# Nanobody substitutions against an HTH crp-type domain-containing protein

The target is an HTH crp-type domain-containing protein from unclassified Synechococcus.

Target sequence: MSIQVIDGFIRLSAHHGDQIPETTLALMSPMEGGGFLHPKTCNLQLEALSETTLTIQYGQELISQQDDFLTEWLMALHVVRHPVKAEERLFNLLKLLVYRLGRRTREGCTLSFLLSHSRLAEIIGTTRSTVSRSMGKLRENGFISIEESKGLLTIKD

Starting nanobody, numbered sequentially along the chain: EVQLLESGGGLVQPGGSLRLSCAASGRPLSDLFNAWFRQAPGKERELVSEITWYGWTNYADSVKGRFTISRDNSKNTLYLQMNSLKPEDTAVYYCNAFDVFGFIATSYWGQGTLVTVSS

A model of the two together, with the target as the first chain:
């Protein structure tokens, strides 16, 4: 299976039917994508994080010796979840998101989409209310800024 | 520590070309966000162009089609090719590298190189 984003951002997730919570595996941009083996034990789901154009191809001939973007994401997300403190996990996740998917702006590095606090909580293994408080602290302390009307998050210089 | 050293500025006539270079040491530029900023006298510093660690480029509207940012990872050097230069491009040009992963996200700046576009 191969996924190429032409424009926009996509979240790849896994689920095992209605009773098992959906789990984020990767986030993709026009610069990230490619072939991977479809997991045997779960169904995959795509969610558009912005207005998105993409191509999907099936077949094993699309898998190459190049770095598997899914393996890179799984390893990065595993590392993000390592710290004991949820606020640290959250900030490390935001850093990862802007590193992989963001762009340099005058104020810092900017992500062109927002994940809900519930989605952030799923990714770092905490509650939505903990994410909301931690986001508030990061904004108050000047580490991040958010333009909700434009869907922008910036890690500030 | 990352140290950045710009070169290639100078005096050029309108319509001319210059190539700016930014040699980096301490860390690979490919691990960082890289950008060129400029500051004209009496004006705020502005983003001219950026290149992401994954190679995606962006340009200010005022320079699109005239300027090209590039990076040579083997030389750990960032470039800005400036063509069709105009008097309004006159400024001190700064190389910037931004490390989002540090304990505190950190910007590294060069000392700047002056570009003067004048007949």
């Amino acid at each position: 299976m191969s996924i190429q984003v032409i424009d926009g951002f996509i979240r790849l997730s896994a689920h095992h039917g209605d009773q098992i919570p959906e789990t984020t595996l990767a986030l993709m941009s026009p610069m990230e994508g490619g072939g991977f083996l479809h997991p045997k034990t779960c169904n995959l789901q795509l969610e558009a994080l912005s207005e998105t154009t993409l191509t999907i191809q099936y077949g094993q001939e699309l898998i190459s010796q190049q770095d598997d973007f899914l393996t890179e994401w799984l390893m990065a997300l595993h590392v993000v979840r390592h710290p004991v403190k949820a606020e640290e996990r959250l900030f490390n996740l935001l850093k990862l998101l802007v590193y992989r998917l963001g762009r340099r702006t005058r104020e810092g590095c900017t992500l062109s989409f927002l994940l809900s606090h519930s989605r952030l909580a799923e990714i770092i293994g905490t509650t939505r209310s903990t994410v909301s408080r931690s986001m508030g602290k990061l904004r108050e302390n000047g580490f991040i800024s958010i333009e909700e009307s434009k869907g922008l998050l910036t890690i500030k210089d | 520590e990352v140290q950045l050293l710009e070169s290639g500025g100078g005096l050029v006539q309108p319509g001319g070309s210059l190539r700016l270079s930014c040699a980096a040491s301490g860390r690979p530029l490919s691990d960082l966000f890289n950008a060129w900023f400029r500051q004209a006298p009496g004006k705020e510093r502005e983003l001219v162009s950026e290149i992401t660690w994954y190679g995606w480029t962006n340009y200010a509207d005022s320079v699109k089609g005239r300027f090209t940012i590039s990076r040579d990872n083997s030389k750990n050097t960032l470039y800005l090719q400036m063509n069709s230069l105009k008097p309004e491009d006159t400024a001190v040009y700064y190389c910037n590298a931004f490390d989002v992963f540090g304990f505190i996200a950190t910007s590294y700046w060069g000392q700047g190189t002056l570009v003067t576009v004048s007949s």

All structures here are computer models, and every effect on binding is predicted from them rather than measured.

## 1. T52I

Binder T52, in CDR2, only grazes target G102 and R103. What happens when isoleucine replaces it?

Prediction: The candidate scores below its parent, the starting nanobody, which is retained. No reliable pose emerges, so contacts cannot explain the result. A larger side chain with no hydroxyl may fit poorly here.

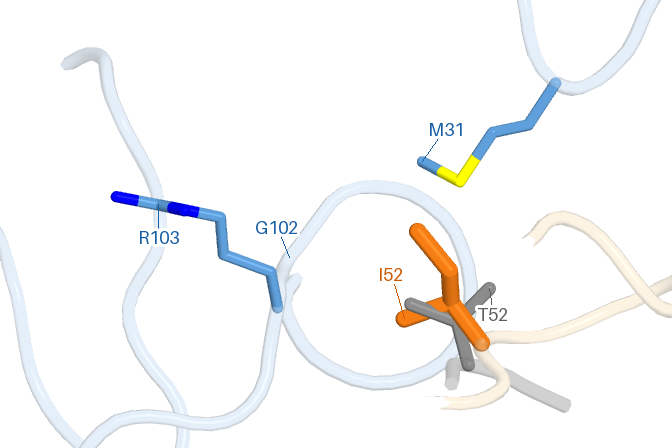
T52I beside target M31, G102 and R103, with the old side chain gray, the new one orange and target residues blue. In every panel, a dashed line is a polar contact in that particular model; the description keeps to bonds found in a majority of the models.

## 2. A105P

In CDR3, binder A105 makes faint contact with target I155, K156 and D157. How does proline fare?

Prediction: It outperforms the parent in silico by a wide margin, and this candidate becomes the new parent. P105 rests against target F91, K95 and I155, while binder E50 stops packing against target R103. The ring probably fills space that alanine leaves open, and may also stiffen the loop.

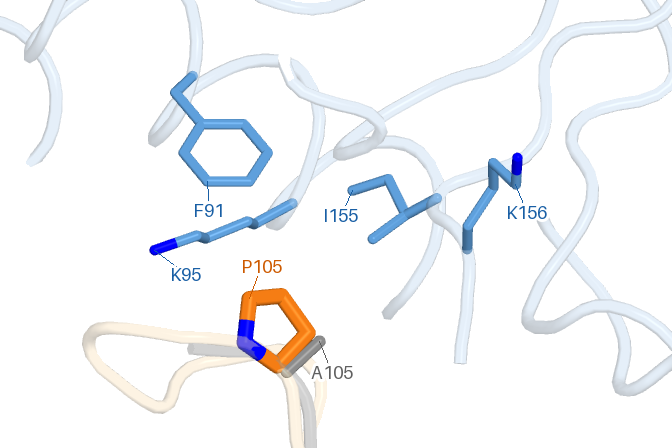
A105P with target F91, K95, I155 and K156.

## 3. F103P

Nearby in CDR3, binder F103 brushes target F91 and K95. What does a proline do here?

Prediction: The candidate scores level with the parent and is set aside. P103 touches the same residues just as lightly, suggesting that the aromatic ring contributes little.

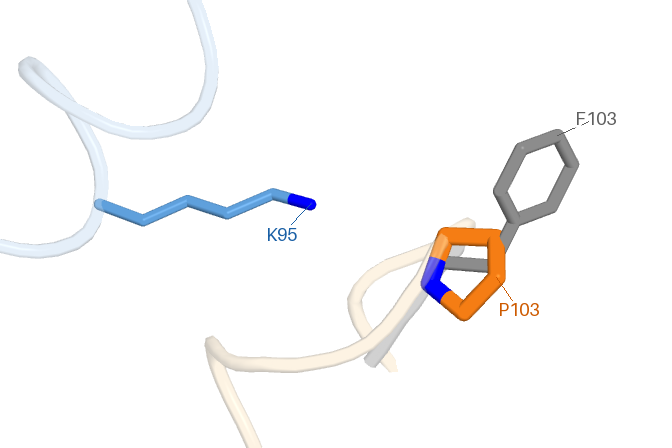
F103P beside target K95.

## 4. F33G, F101Y and G102D

Binder F33, in CDR1, lies against target Y99, R103, R104 and C109. In CDR3, F101 contacts target K95, L96 and Y99, and the backbone of binder G102 hydrogen-bonds to that lysine. What follows from changing them to glycine, tyrosine and aspartate, respectively?

Prediction: The result is roughly a tie, and the parent stays. G33 has no stable contact, Y101 keeps target L96 and Y99, and D102 preserves the backbone bond. Elsewhere, binder F37, E50 and Y54 gain contacts while L47 and W53 lose some. Gains may offset losses, but the individual effects cannot be separated.

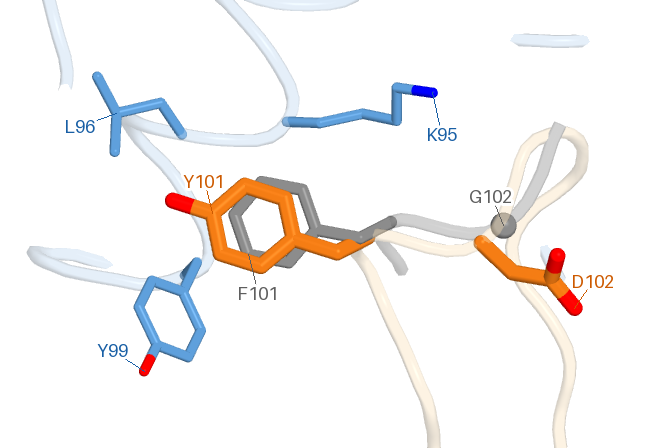
F101Y and G102D with target K95, L96 and Y99.

## 5. F103L

Binder F103 still only skims target F91 and K95. How does leucine compare?

Prediction: It scores about the same, so the parent is kept. Leucine's contacts are equally faint, as expected if this CDR3 side chain lies at the margin of the interface.

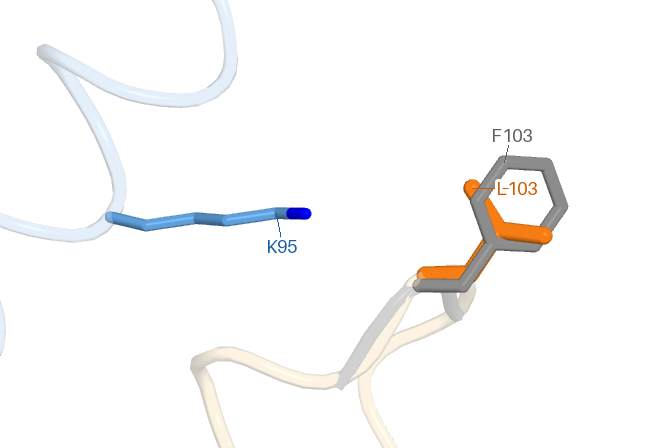
F103L beside target K95.

## 6. F101L

The ring of binder F101 packs against target K95, L96 and Y99, all in a helix. What if leucine takes its place?

Prediction: This candidate scores above the parent and replaces it. L101 keeps target K95 and Y99 but gives up L96. No added contact explains the gain; perhaps the smaller hydrophobic side chain settles more easily against the helix.

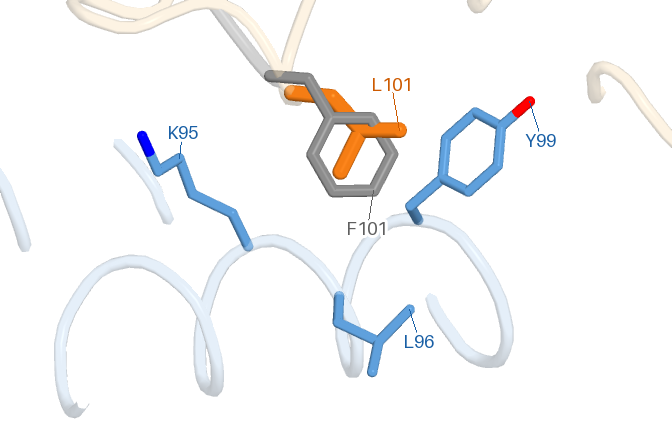
F101L with target K95, L96 and Y99.

## 7. Y54R

In CDR2, binder Y54 leans on target M31 and hydrogen-bonds to the backbone of target G102. What comes of an arginine here?

Prediction: It roughly matches the parent in silico and is not carried forward. R54 forms salt bridges with target E32 and E72 but sits near target R100, and binder L47 picks up target R104. Repulsion from R100 and the loss of tyrosine's contacts may cancel the new attraction.

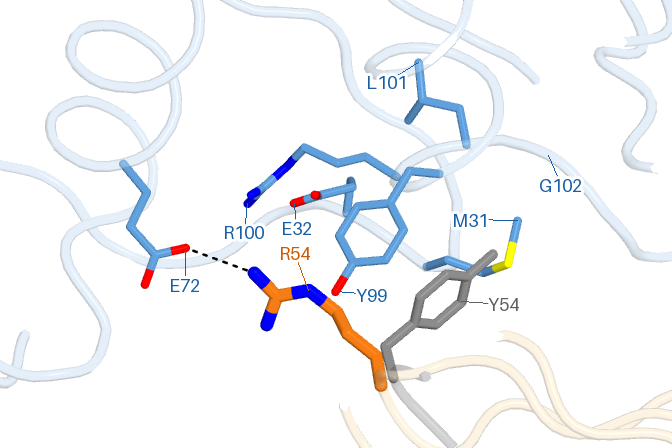
Y54R among target residues including M31, E32, E72 and R100.

## 8. F103E

In the current parent, binder F103 hydrogen-bonds through its backbone to target K95. Does glutamate near that lysine change anything?

Prediction: The candidate scores on a par with the parent, which stays. The backbone bond persists and no salt bridge appears, while binder E50 gains a bond to the backbone of target R104. Position 103 seems to act through its main chain.

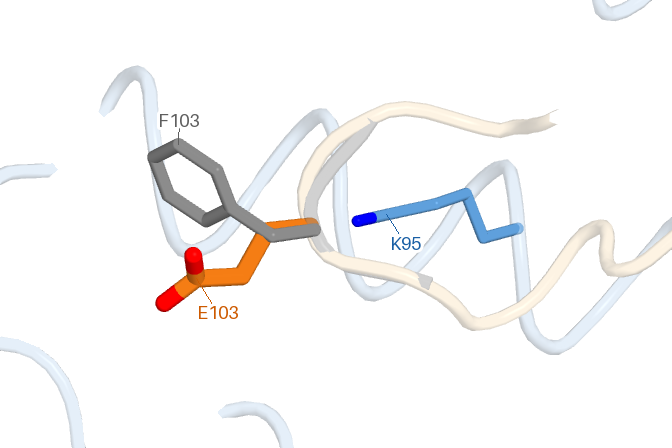
F103E beside target K95.

## 9. Y54Q, N58D and F103P

Binder Y54 contacts target M31 and the G102 backbone, binder N58 in CDR2 packs against target R103, and binder F103 has its backbone bond to target K95. How do glutamine, aspartate and proline, respectively, perform together?

Prediction: The combination outperforms the parent in silico, and all three substitutions carry forward. Q54 keeps target M31 and now bonds to the backbone of target R100. D58 only grazes target R103, and P103 retains the backbone bond.

Binder E50 and T52 now pack against target R103, and E50 bonds to the target R104 backbone, although binder R45 loses a backbone bond to target R106. CDR2 may be better seated overall. F103P alone is neutral in an earlier parent, but no single substitution can take the credit.

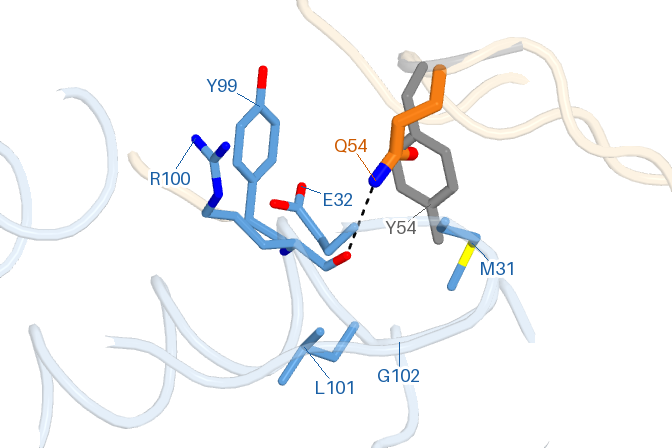
Y54Q among target residues including M31, E32, R100 and G102.

## 10. V100Q

Binder V100, in CDR3, nestles against target Y99 and I155. What is the effect of glutamine?

Prediction: The candidate underperforms in silico, so valine stays. Q100 bonds to the backbone of target K95 and contacts V98 and Y99, but leaves I155. Binder P103 loses its bond to target K95, and binder F33 loses target G102. This nonpolar spot probably suits a compact hydrophobic side chain better than a long polar one.

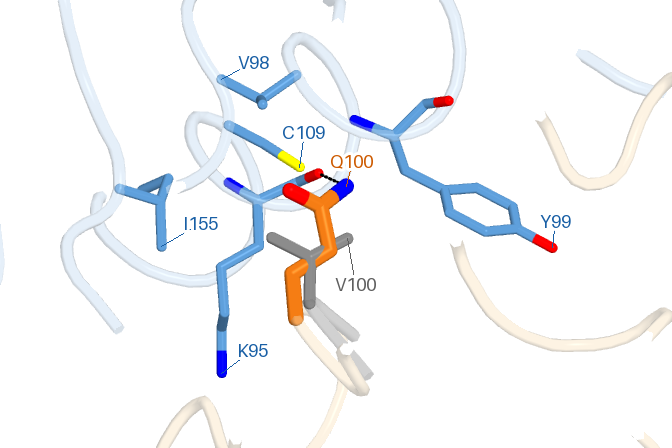
V100Q with target K95, V98, Y99, C109 and I155.

## 11. E50D

In CDR2, binder E50 packs against target R103 and R104, forming a salt bridge with the first and a hydrogen bond with the backbone of the second. What if it is shortened to aspartate?

Prediction: Little separates candidate from parent, and E50 is kept. D50 retains the salt bridge and the R104 packing. Binder W56 gains a backbone bond to target R103, while binder F33 loses target R104. The site appears to accommodate either length.

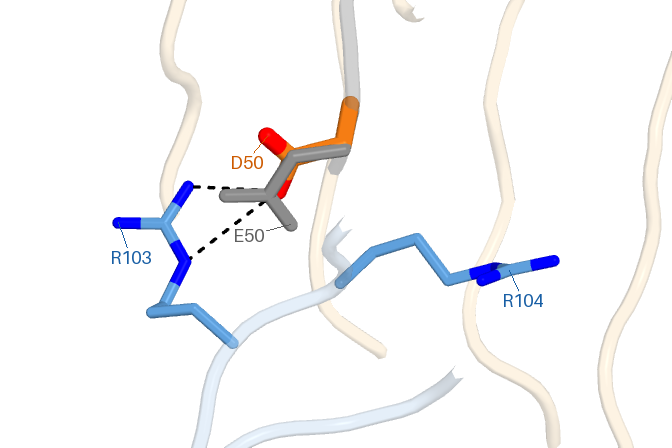
E50D with target R103 and R104.

## 12. D58E, N96R and F98N

Binder D58 lightly touches target R103. In CDR3, N96 hydrogen-bonds to target R104, and binder F98 lies against target R104, G108, C109 and D157. What happens with glutamate, arginine and asparagine in their respective places?

Prediction: The candidate scores far below the parent and is dropped. Its pose is too uncertain to interpret. Placing a positive charge near target R104 and removing an aromatic ring are both plausible costs, but this combination cannot distinguish them.

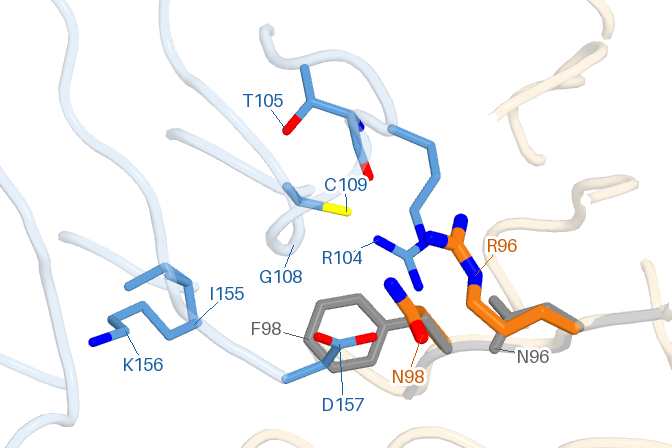
F98N and N96R laid onto the parent's pose, with target residues including R104, G108, C109 and D157.

## 13. E50A

Binder E50 still pairs with target R103 and contacts R104. What does alanine, with no charge, do here?

Prediction: It holds even with the parent in silico and is not adopted. A50 packs only against target R104. Binder D58 now forms a salt bridge with target R103 and binder W56 packs against it, while binder S107 loses its packing with target D157. Neighbors seem able to cover for the missing glutamate.

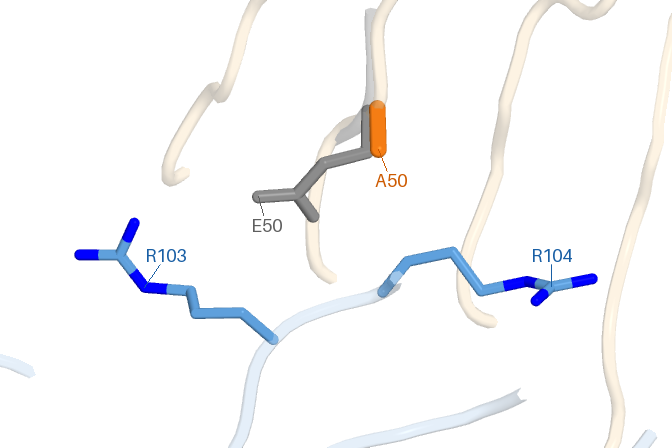
E50A with target R103 and R104.

## 14. F98E

The ring of binder F98 spans target R104, G108, C109 and D157. How does glutamate fare among these mixed charges?

Prediction: It underperforms heavily in silico, and F98 remains. E98 contacts target C109 and D157 but loses R104 and G108. Farther off, binder Q54 trades its bond to the target R100 backbone for one to E32. Lost ring packing and repulsion from target D157 are the likely costs.

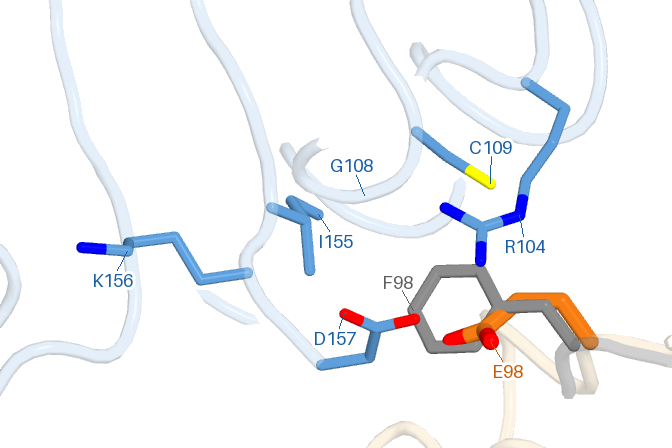
F98E among target residues including R104, G108, C109 and D157.

## 15. N96K

Binder N96 hydrogen-bonds to target R104. What does lysine bring?

Prediction: This candidate scores far below the parent, which is retained. K96 gains a salt bridge with target D157 but presses its positive charge against target R104. Binder L47 gains contact with that arginine, while binder F33 loses target G102, R103 and R104. Repulsion and disturbed packing probably outweigh the salt bridge.

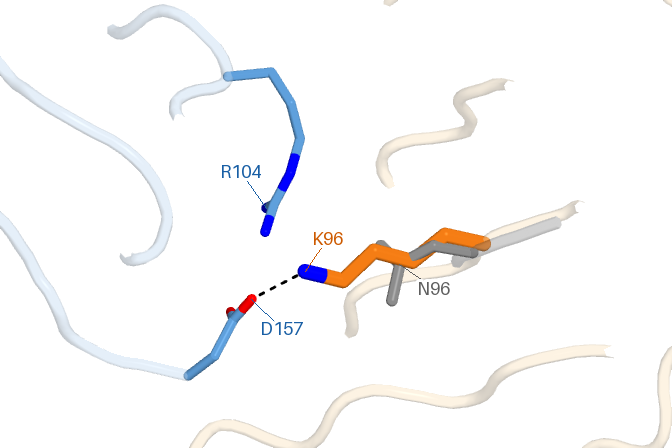
N96K with target R104 and D157.

## 16. W53P, L101S and P103F

Binder W53, in CDR2, packs against target Y99 and R100 and bonds to the Y99 backbone. Binder L101 contacts target K95 and Y99, and the backbone of binder P103 bonds to that lysine. What results from proline, serine and phenylalanine, respectively?

Prediction: The candidate scores close to the parent, which stays. P53 keeps its packing with target Y99, S101 makes only faint contacts, and F103 preserves the backbone bond. Binder Q54 shifts its bond to the target Y99 backbone, binder R45 and V100 gain contacts, and binder S107 loses some packing. These adjustments may compensate for the smaller side chains at 53 and 101.

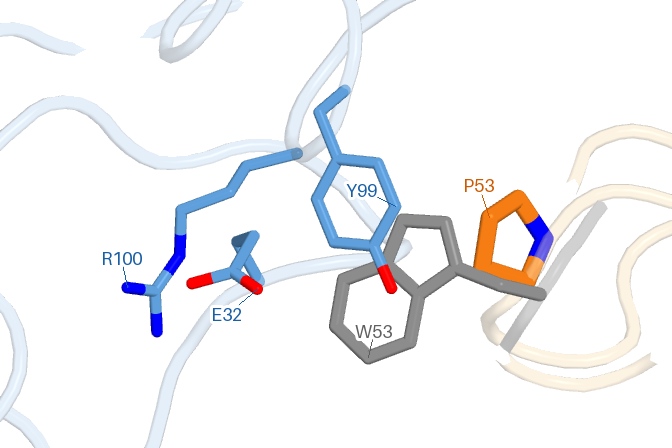
W53P with target E32, Y99 and R100.

## What does this target want from a binder?

The best design overall is candidate 9, which carries Y54Q, N58D, F101L, F103P and A105P. It scores far above the starting nanobody, and its interface is modelled with confidence.

Final sequence: EVQLLESGGGLVQPGGSLRLSCAASGRPLSDLFNAWFRQAPGKERELVSEITWQGWTDYADSVKGRFTISRDNSKNTLYLQMNSLKPEDTAVYYCNAFDVLGPIPTSYWGQGTLVTVSS

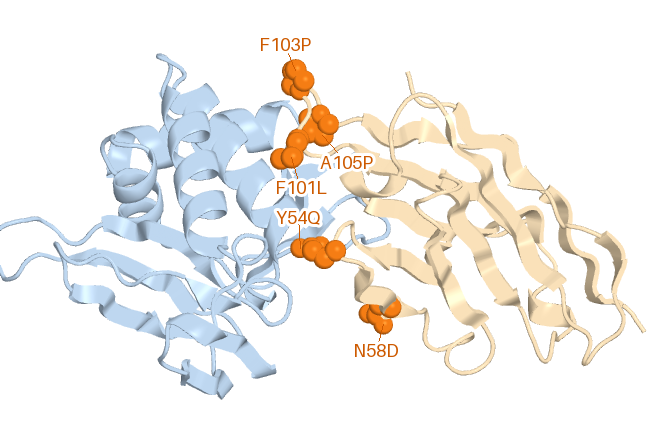
The final complex, with the target pale blue, the binder pale orange and side chains that differ from the start as orange spheres.

The predictions favor compact nonpolar side chains in CDR3, facing target F91, K95, Y99 and I155. Proline at binder 105 gives the largest gain, leucine is preferred to phenylalanine at 101, and valine to glutamine at 100. Around target R104 and D157, the models favor a neutral hydrogen-bonding residue at binder 96 and an aromatic ring at 98.

In CDR2, the preferred design keeps the small, polar T52 and has Q54 and D58, whose support comes only from a combined substitution. An acidic partner for target R103 can apparently come from binder 50 or 58. Binder 103 tolerates varied side chains, probably because its backbone makes the contact.

The predictions argue against isoleucine at binder 52, glutamine at 100, positive charge at 96 and negative charge at 98. Where opposite target charges lie close together, a charged side chain that suits one risks repelling the other.